# Designing a Minibinder Against a Bacillota Glycosyltransferase, Swap by Swap

The target is a glycosyltransferase from Bacillota, possibly just one domain of the full protein. Enzymes of this family transfer sugar units from activated donors onto acceptor molecules.

Target sequence: MRRGTMSVVGYKGYSVLMSVYHKEKPEYLKQAIESIQAQTLSTNDFVLVCDGPLNGPLDSIIAAKQQEMGESLNVVRLAKNGGLGNALNEGIKHCKNELVARMDSDDIAYVQLRPVQGF

The binder is a minibinder, a single small chain of 72 residues.

Starting design: MKPTLRIEKDSEGRVVLRLESEPDDPDERRFSMTFFLKNKSLTAEEVVEVVSAFAPGVPIDEDALRRLMAEQ

Co-folded model of the target and the binder:
Amino acid sequence: MRRGTMSVVGYKGYSVLMSVYHKEKPEYLKQAIESIQAQTLSTNDFVLVCDGPLNGPLDSIIAAKQQEMGESLNVVRLAKNGGLGNALNEGIKHCKNELVARMDSDDIAYVQLRPVQGF
Amino acid sequence: MKPTLRIEKDSEGRVVLRLESEPDDPDERRFSMTFFLKNKSLTAEEVVEVVSAFAPGVPIDEDALRRLMAEQ
Repeated sequence: MRRGTMSVVGYKGYSVLMSVYHKEKPEYLKQAIESIQAQTLSTNDFVLVCDGPLNGPLDSIIAAKQQEMGESLNVVRLAKNGGLGNALNEGIKHCKNELVARMDSDDIAYVQLRPVQGF
Repeated sequence: MKPTLRIEKDSEGRVVLRLESEPDDPDERRFSMTFFLKNKSLTAEEVVEVVSAFAPGVPIDEDALRRLMAEQ
């Protein structure tokens, strides 16, 4: 058992890189972000690239997550939809950490939901 | 179902680790995550510590990762 609130030893952290555009389902975006929030190893750098203007539902989810995550969520808003490759190229410039975990807004990260006894 | 991990090089020669699942249940969402390095400042051990946290118990071939990272 780690003591108290000590960070995981021996690494410099990781950044999450995700892009989203106006056609994404709001619930998928919410679940994708929440799967990262549920990780036992937290990130101090979640870079979310908005690939062009979004919409009310998507913006509402992002605003709520900004309140929850504070400085750990870095929202990068692009003026127009330039496509996935461009969005990721712009987003990677904002990643603070050497190791980048890229995931799509319609995917989720694995969460070990029932590790009853670690076996 | 636990995910699988693949260690490979992308089309630009960059080492990537892909953590993916193929769920048997059609109602279960597929998950996918790709890890890569912006630069080569981390050791294979440091990479494994982060990646293994996403899927405890999934085997990671650290020696293979180390060899691929050294080839860059």

The site is built around a target strand, Leu99 to Met103, that is mostly nonpolar: Leu99, Val100, Ala101 and Met103, with Arg102 as the charged exception. Beside it lie the nonpolar side chains of the target's Leu41, Ile36 and Ile92. At one end, a target loop from Asp104 to Tyr110 brings several negative charges, and a helix carrying Tyr28 and Gln31 sits close by. At the other end stands Glu98.

The starting binder lays its own strand, residues 32 to 37, along the target strand, so that the two backbones hydrogen-bond. The binder's Arg29 reaches into the acidic loop, its Lys38 and Asn39 sit near Glu98, and a helix containing Val50, Ala53 and Phe54 covers Tyr14, Gln39 and Leu41.

Every pose and every verdict on binding here comes from a structure prediction model; nothing has been tested in the laboratory.

Each round makes one swap in the template, the best design so far. A swap that is predicted to improve the template becomes part of it, and any other is dropped.

## M33V

Met33 lies in the binder's central strand, and its long, flexible side chain touches the target's Ala101, Met103 and Ala109. Val is also nonpolar, but shorter and branched. What happens when it takes over this spot?

The swap is expected to help, and Val33 joins the template. It touches the same three target residues as Met33 did. Elsewhere, the binder's Phe35 now also reaches the target's Leu99, and Phe54 reaches Ile36. A compact nonpolar side chain is probably enough against two alanines and a methionine, though the contacts at position 33 itself don't show why Val does better.

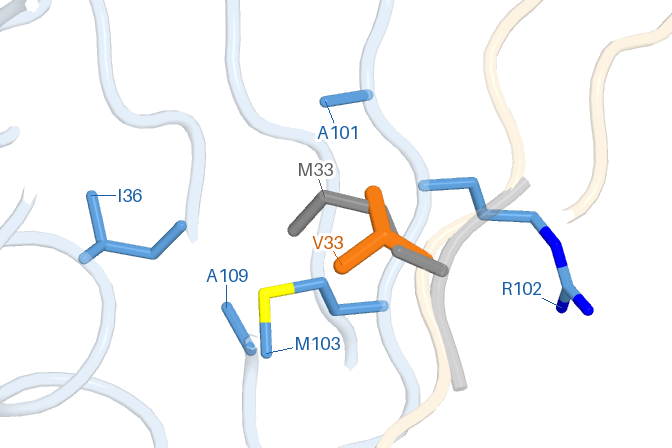
Close-up of M33V, with the old side chain in gray, the new one in orange and the target's Ile36, Ala101, Arg102, Met103 and Ala109 in blue. These views use one predicted model apiece and draw its polar contacts as dashes; the text goes by what most predictions agree on, which may be fewer bonds.

## F35V

Two residues along the same strand, the binder's Phe35 lays its aromatic ring against the target's Leu99 and Ala101. Val keeps the nonpolar character but gives up the ring and much of the size. Does the site need that bulk?

With Val35, the design scores far below the template, which keeps its Phe. The new side chain still meets Leu99 and Ala101, but the whole pose shifts. The binder's Pro3 loses Tyr110, and the side chain of Arg29 loses its hydrogen bonds to the backbone of Asp106 and Asp107, while Lys38 gains contact with Glu98. The likely reason is size: Val is too small to fill the space that Phe occupies.

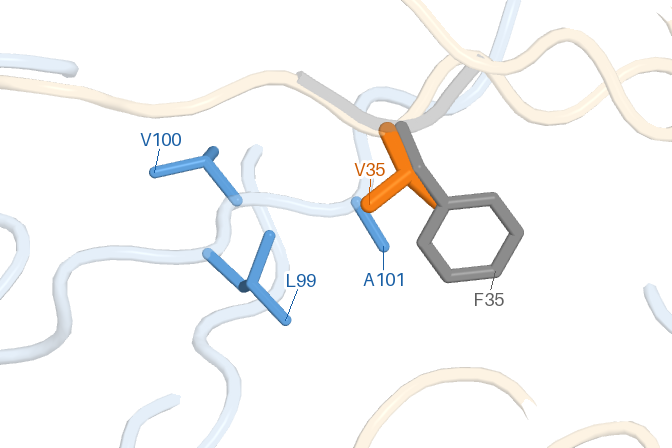
Close-up of F35V beside the target's Leu99, Val100 and Ala101.

## F35R

The same Phe35, touching the target's Leu99 and Ala101, can also be replaced by something long. Arg has reach, but it ends in a positive charge. Can length stand in for an aromatic ring here?

The predicted loss is again large, and the template is unchanged. The model doesn't settle on a pose it trusts, so there are no new contacts to interpret. A plausible reading is that a charged group is poorly suited to a nonpolar patch such as Leu99 and Ala101.

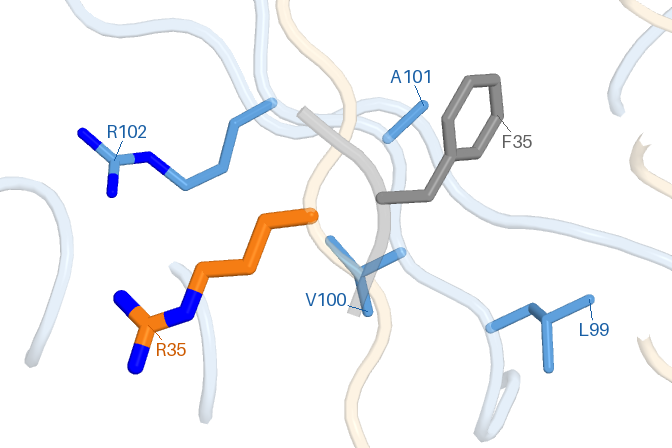
Close-up of F35R with the target's Leu99, Val100, Ala101 and Arg102.

## V50N

Val50 sits on the binder's helix, where it touches the target's Tyr14, Leu41 and Leu99. Asn is not much larger, but its side chain is polar. How does this part of the interface take a polar group?

This swap is expected to hurt, so Val50 stays. Asn50 keeps only Leu99 and loses both Tyr14 and Leu41. Farther away, the binder's Pro3 loses Tyr110 and the Arg29 side chain loses its hydrogen bonds to the backbone of Tyr28 and Asp107, though Lys38 picks up Glu98. Polarity is the probable problem, since Leu41 and Leu99 offer a polar side chain little in return.

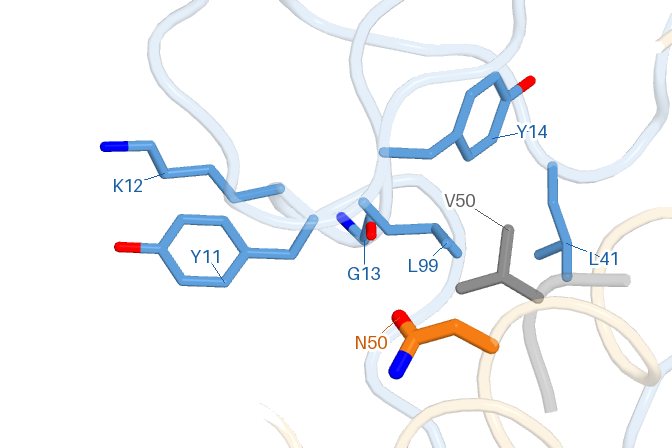
Close-up of V50N with the target's Tyr11, Lys12, Gly13, Tyr14, Leu41 and Leu99.

## F35L

Back at position 35, where the template's Phe rests on the target's Leu99 and Ala101, Leu is a closer relative than Val or Arg. It is nonpolar and larger than Val, but it has no ring. Is it close enough?

The design with Leu35 is expected to be a far weaker binder, and Phe remains. Leu35 holds on to Ala101 but not Leu99. The damage spreads along the binder: Arg30 and Ser32 both lose their backbone pairing with the target's Ile108, and Ser32 also loses contact with Asp107. Lys38 does gain Glu98. Leu is smaller than Phe and not aromatic, and either difference could matter.

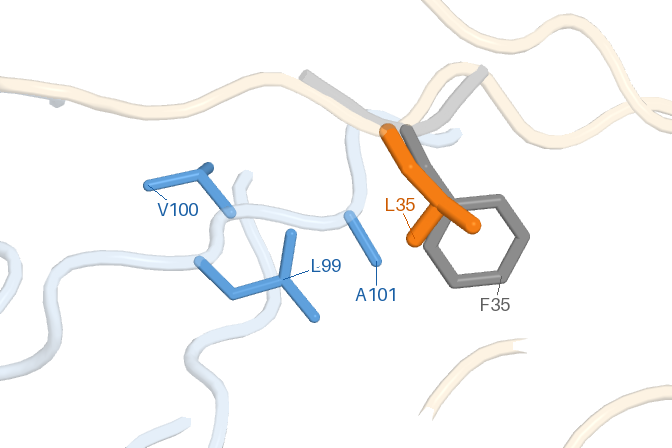
Close-up of F35L beside the target's Leu99, Val100 and Ala101.

## K2W

Lys2 is near the start of the binder, in a loop at the edge of the interface, where it makes only slight contact with the target's Tyr110 and Gln112. Trp is large and aromatic, and Tyr110 is aromatic too. Would the two rings find each other?

The Trp version scores below the template, and Lys2 is kept. Trp2 makes no lasting contact with the target, and the neighboring Pro3 loses its hold on Tyr110. Perhaps so large a side chain has no good place to settle here and disturbs its neighbor instead.

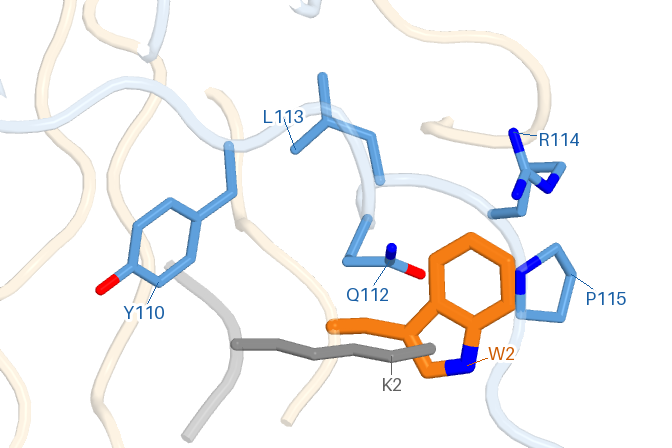
Close-up of K2W with the target's Tyr110, Gln112, Leu113, Arg114 and Pro115.

## P3A

Next to it in the binder's loop, Pro3 lies against the ring of the target's Tyr110. Ala is nonpolar as well, only smaller. Does the contact survive the trimming, and does the design?

The contact survives, but the swap is still expected to hurt, and Pro3 stays in the template. Ala3 touches Tyr110, and the binder's Phe31 gains Ala109. Against that, Arg29 loses its side-chain hydrogen bond to the backbone of Tyr28, while Arg30 loses both its salt bridge with Asp107 and its backbone pairing with Ile108. A smaller side chain offers Tyr110 less surface, which may loosen this end of the interface.

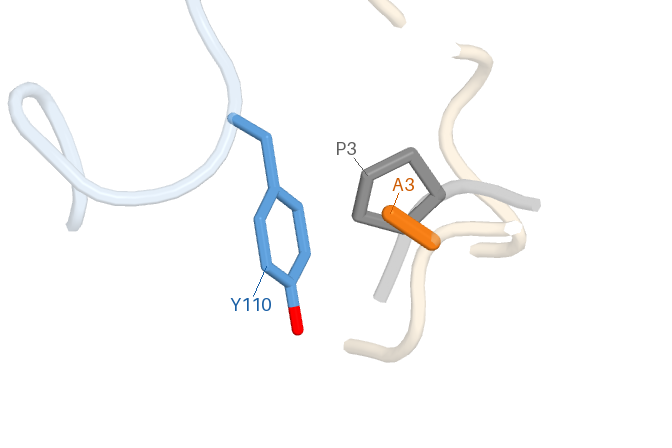
Close-up of P3A beside the target's Tyr110.

## R29A

Arg29 is the binder's busiest side chain. It hydrogen-bonds to the backbone of the target's Tyr28, Asp106 and Asp107 and to Gln31, and it lies against Tyr28 and Ile108. Ala can do almost none of this. How much of the design rests on that one residue?

A great deal, by the model's account: the Ala version scores far below the template, so Arg29 is retained. The pose shifts, and Ala29 has only a faint contact with Gln112. The binder's Pro3 loses Tyr110, Arg30 loses its salt bridge with Asp107, and Phe31 loses Ile108. Ala has neither the charge nor the polar groups that Arg brings to this acidic loop, which probably explains much of the drop.

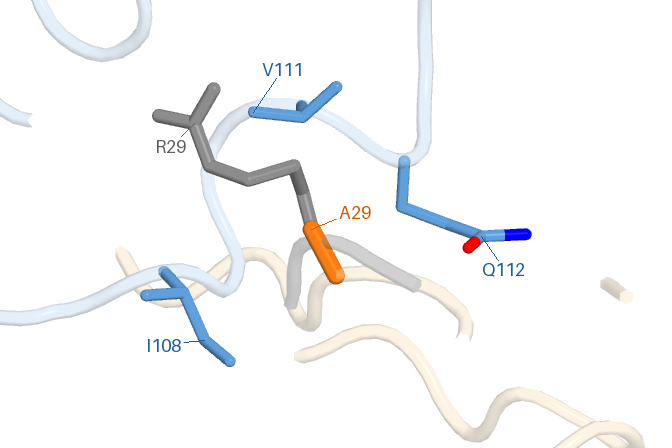
Close-up of R29A, with the old binder laid onto the new pose, and the target's Ile108, Val111 and Gln112.

## P56K

Pro56 is in a binder loop at the rim, with a slight touch on the target's Gln112. Lys is longer and positively charged. Can it reach something useful from there?

It reaches Gln117, yet the design scores about level with the template, which therefore stays as it is. The pose shifts and contacts are traded. The binder's Arg29 gains a hydrogen bond to the Tyr28 side chain, Phe31 gains Val111, and Ser32 pairs through its backbone with Asp104. In exchange, Pro3 loses Tyr110, and Arg29 loses its hydrogen bonds to the backbone of Tyr28 and Asp106. These gains and losses may roughly cancel.

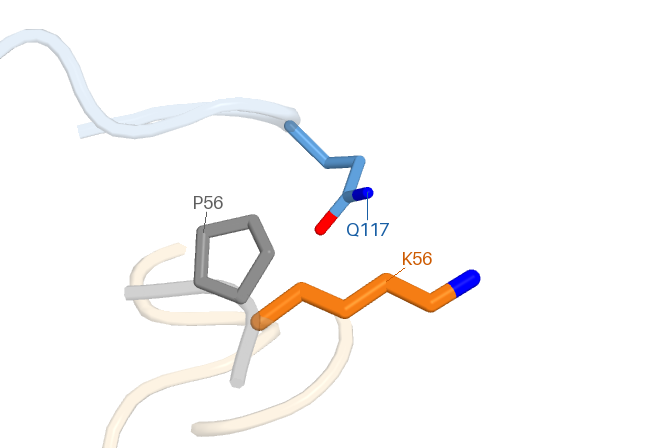
Close-up of P56K, with the old binder laid onto the new pose, and the target's Gln117.

## K2T

Lys2, with its slight contacts to the target's Tyr110 and Gln112, can also be made smaller. Thr is short, polar and uncharged. Is anything lost with the long, charged side chain?

Almost nothing changes in the prediction, and the template keeps Lys2. Thr2 still grazes Tyr110 but no longer meets Gln112. A side chain that did so little at the interface can probably be shortened at little cost.

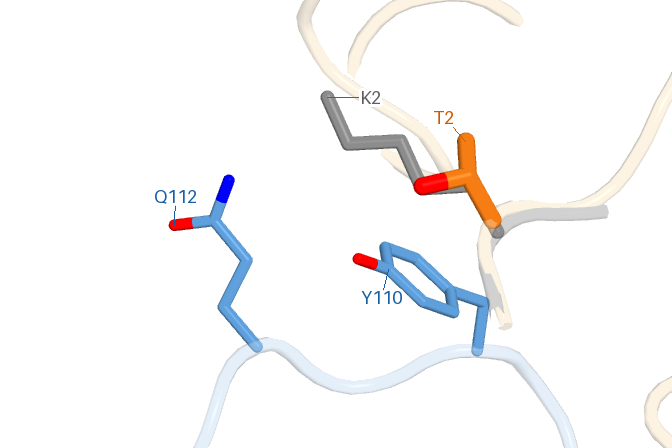
Close-up of K2T with the target's Tyr110 and Gln112.

## R29Q

Arg29, with its hydrogen bonds to the target's Gln31 and to the backbone of Tyr28, Asp106 and Asp107, can be swapped for something less drastic than Ala. Gln is polar and can hydrogen-bond, but it is shorter and neutral. Is hydrogen bonding alone enough?

The Gln version is expected to be a weaker binder, though the drop is smaller than with Ala, and Arg29 stays. Gln29 finds a new partner in Gln112, with both a hydrogen bond and direct contact, but the pose shifts. The binder's Pro3 loses Tyr110, Arg30 loses its backbone pairing with Ile108, and Phe31 loses Ile108. Gln probably falls short because it lacks the positive charge that suits a loop rich in Asp.

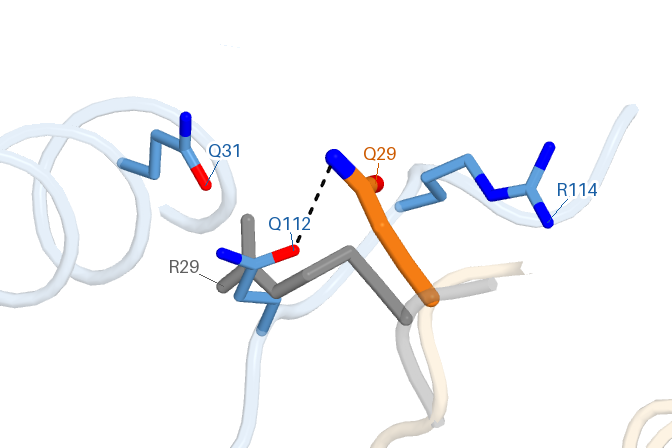
Close-up of R29Q, with the old binder laid onto the new pose, and the target's Gln31, Gln112 and Arg114.

## N39G

Asn39 lies in the loop just after the binder's strand. It holds the target's Glu98 through hydrogen bonds from both its backbone and its side chain, and it also rests against that residue. Gly has no side chain at all. What becomes of this corner?

The swap is expected to help, and Gly39 enters the template alongside Val33. This happens even though Gly39 itself has only a light touch on Glu98. Around it, the binder's Lys38 now contacts Glu98, and Arg30 contacts Asp107. Losing the Asn side chain may leave room for Lys38, whose positive charge suits Glu98, but the contacts don't fully account for the gain.

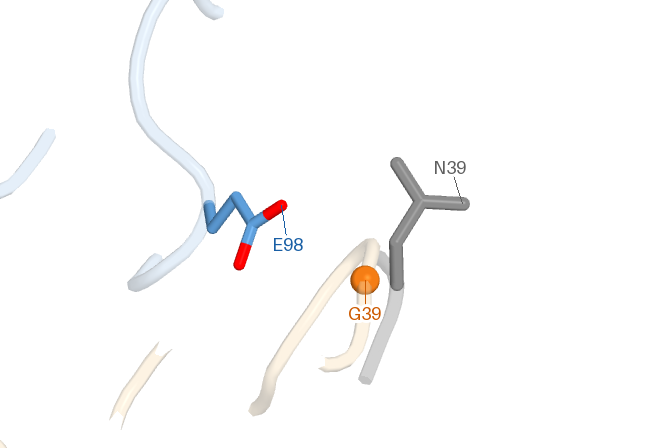
Close-up of N39G beside the target's Glu98.

## K2R

In the current template, Lys2 just brushes the target's Tyr110. Arg keeps the positive charge and changes the shape of the group that carries it. Does that make a difference?

None that the model can see: the two designs score about the same, and Lys2 remains. Arg2 brushes Tyr110 just as lightly. The binder's Arg30 loses its contact with Asp107, without visible consequence. With the charge kept and so little contact to begin with, a flat result is unsurprising.

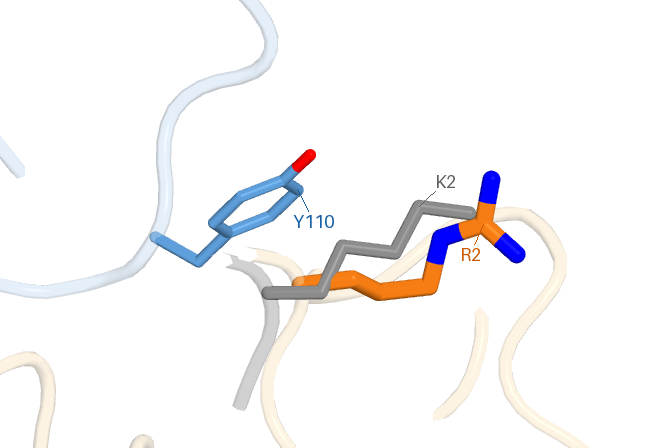
Close-up of K2R beside the target's Tyr110.

## E12K

Glu12 is in a binder loop and has no lasting contact with the target. Lys reverses its charge. Can a swap away from the interface still be felt?

Hardly, according to the prediction. The Lys version is on a par with the template, which isn't altered. Lys12 makes no lasting contact either, and the only listed change is that the binder's Arg30 loses contact with Asp107. The likely explanation is simply that position 12 takes no direct part in binding.

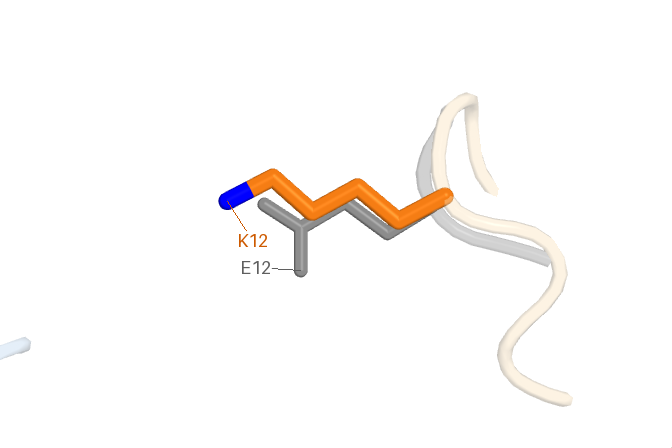
Close-up of E12K, where no target residue is close enough to be drawn.

## K40P

Lys40, in the loop beside Gly39, comes near the target's Glu98 but makes only slight contact. Pro removes the positive charge and stiffens the backbone. Does Glu98 miss that charge?

Apparently not. The design is expected to bind about as well as the template, and Lys40 is kept. Pro40 has the same slight contact with Glu98, while the binder's Arg30 loses contact with Asp107. Lys40 was probably too lightly engaged for its charge to count for much.

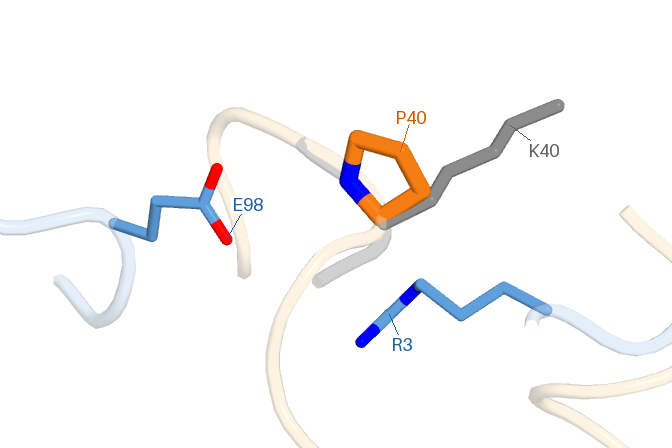
Close-up of K40P with the target's Arg3 and Glu98.

## V50T

Val50, on the binder's helix against the target's Tyr14, Leu41 and Leu99, has a near twin in shape. Thr is about the same size, but a hydroxyl replaces one methyl group. Does so small a change register?

It does: the Thr version scores below the template, and Val50 holds its place. Thr50 touches the same three target residues, so the contact pattern doesn't reveal the cost. Since size barely changes, the added polarity against Leu41 and Leu99 is the likelier cause.

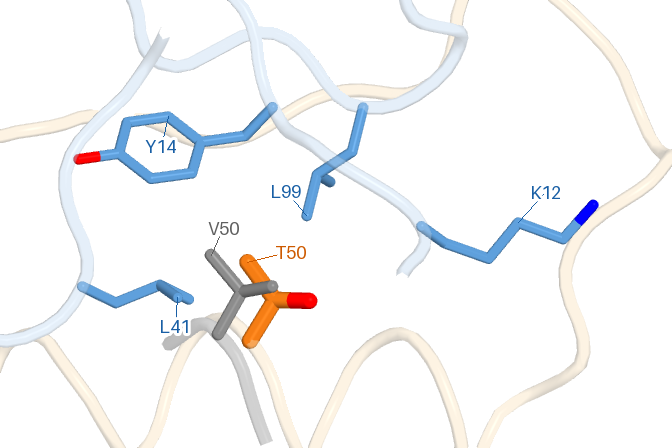
Close-up of V50T with the target's Lys12, Tyr14, Leu41 and Leu99.

## T34L

Thr34 is in the middle of the binder's strand, and its link to the target is through the backbone, which pairs with that of Arg102. Leu is larger and nonpolar. Does the side chain matter when the backbone does the holding?

The prediction barely moves, and the template keeps Thr34. Leu34 preserves the backbone pairing with Arg102 and adds no new contact. The side chain seems to have little part in the interface.

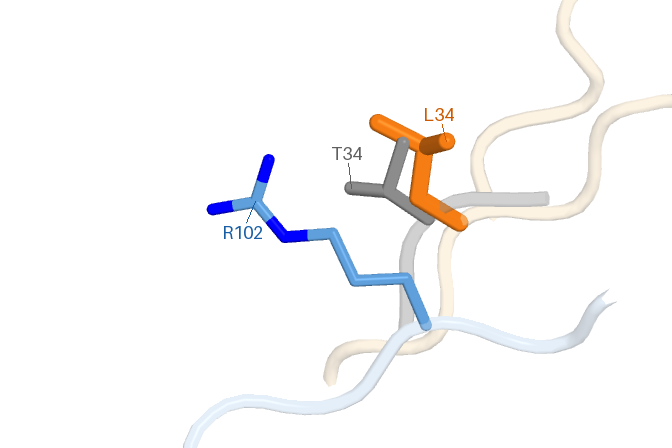
Close-up of T34L beside the target's Arg102.

## T34W

Trp puts the same position under greater strain. Thr34 still offers the target only its backbone pairing with Arg102, and Trp is the largest side chain available. Is there a limit to what fits?

No limit shows up here, as the Trp version comes out level with the template, which stays put. The backbone pairing with Arg102 is intact, and nothing else is gained or lost. Even a large aromatic group appears to be accommodated without touching the target in a way that counts.

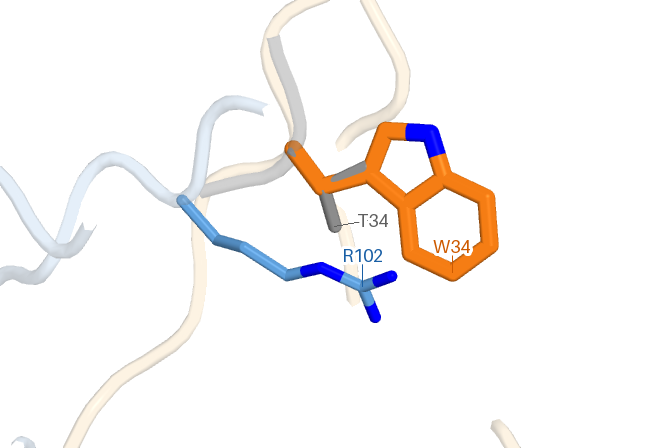
Close-up of T34W beside the target's Arg102.

## F36V

Phe36, also on the binder's strand, touches the target's Ile92 and Val100 and pairs through its backbone with Val100. Val is much smaller. Does this Phe matter as much as its neighbor at position 35?

It seems not to. The Val version scores about the same as the template, so Phe36 is left in place. Val36 keeps the backbone pairing but gives up the side-chain contacts with Ile92 and Val100. The binder's Thr34 gains contact with Arg102, Arg30 loses Asp107, and two more binder arginines, Arg14 and Arg18, come near Arg102, where like charges should repel. Why these losses cost so little isn't clear from the contacts; the retained backbone pairing may help.

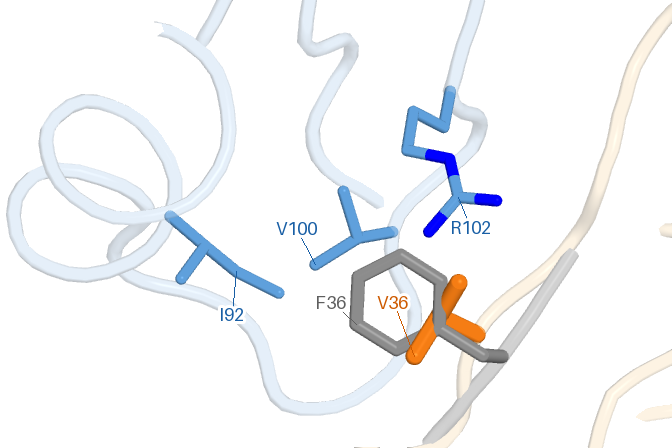
Close-up of F36V with the target's Ile92, Val100 and Arg102.

## The best design: M33V + N39G

The best design carries two swaps, M33V and N39G. Each is predicted to help in its own round, and together they score far above the starting design. The model is confident of the interface.

Best design: MKPTLRIEKDSEGRVVLRLESEPDDPDERRFSVTFFLKGKSLTAEEVVEVVSAFAPGVPIDEDALRRLMAEQ

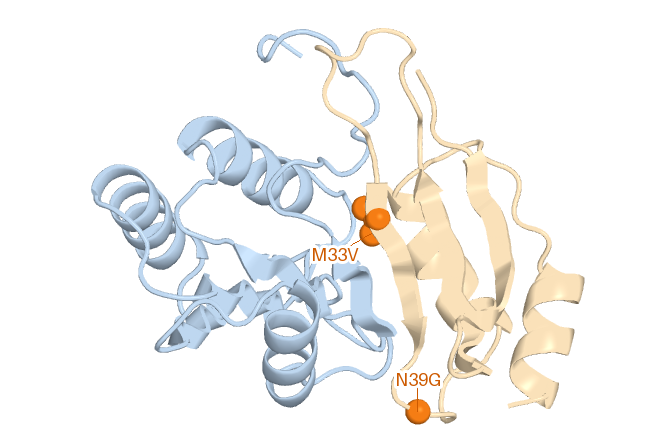
The whole final complex, with the target in pale blue, the binder in pale orange and the side chains that differ from the start as orange spheres.

## What this target wants from a binder

The predictions favor a binder strand laid along the target's Leu99 to Met103, anchored by a few demanding side chains. The clearest is position 35, which calls for Phe against Leu99 and Ala101. Val, Leu and Arg are all predicted to be far worse, so both smaller nonpolar groups and a charged one are best avoided.

Position 29 favors Arg, whose charge and hydrogen bonds suit the acidic loop around Asp106 and Asp107. Neutral replacements are expected to hurt, Ala more than Gln. Close by, Pro3 is favored over Ala against Tyr110.

On the helix, position 50 wants a small nonpolar side chain facing Tyr14, Leu41 and Leu99. Both polar swaps, Asn and Thr, are predicted to weaken binding. At position 33, Val is favored over Met, the only alternative tried. At position 39, Gly is favored over Asn, which warns against judging a residue by its own contacts alone.

Other positions look forgiving. Position 34 accepts Leu or Trp while its backbone stays paired with Arg102, and position 36 accepts Val. The single swaps tried at 12, 40 and 56 change little. Position 2 tolerates Thr and Arg, but Trp is expected to hurt.

Several contacts in the best design were never tested by a swap, including those of Arg30, Leu37, Lys38, Leu42 and Phe54. Their importance is still open, as is the question of whether any of these designs binds in reality.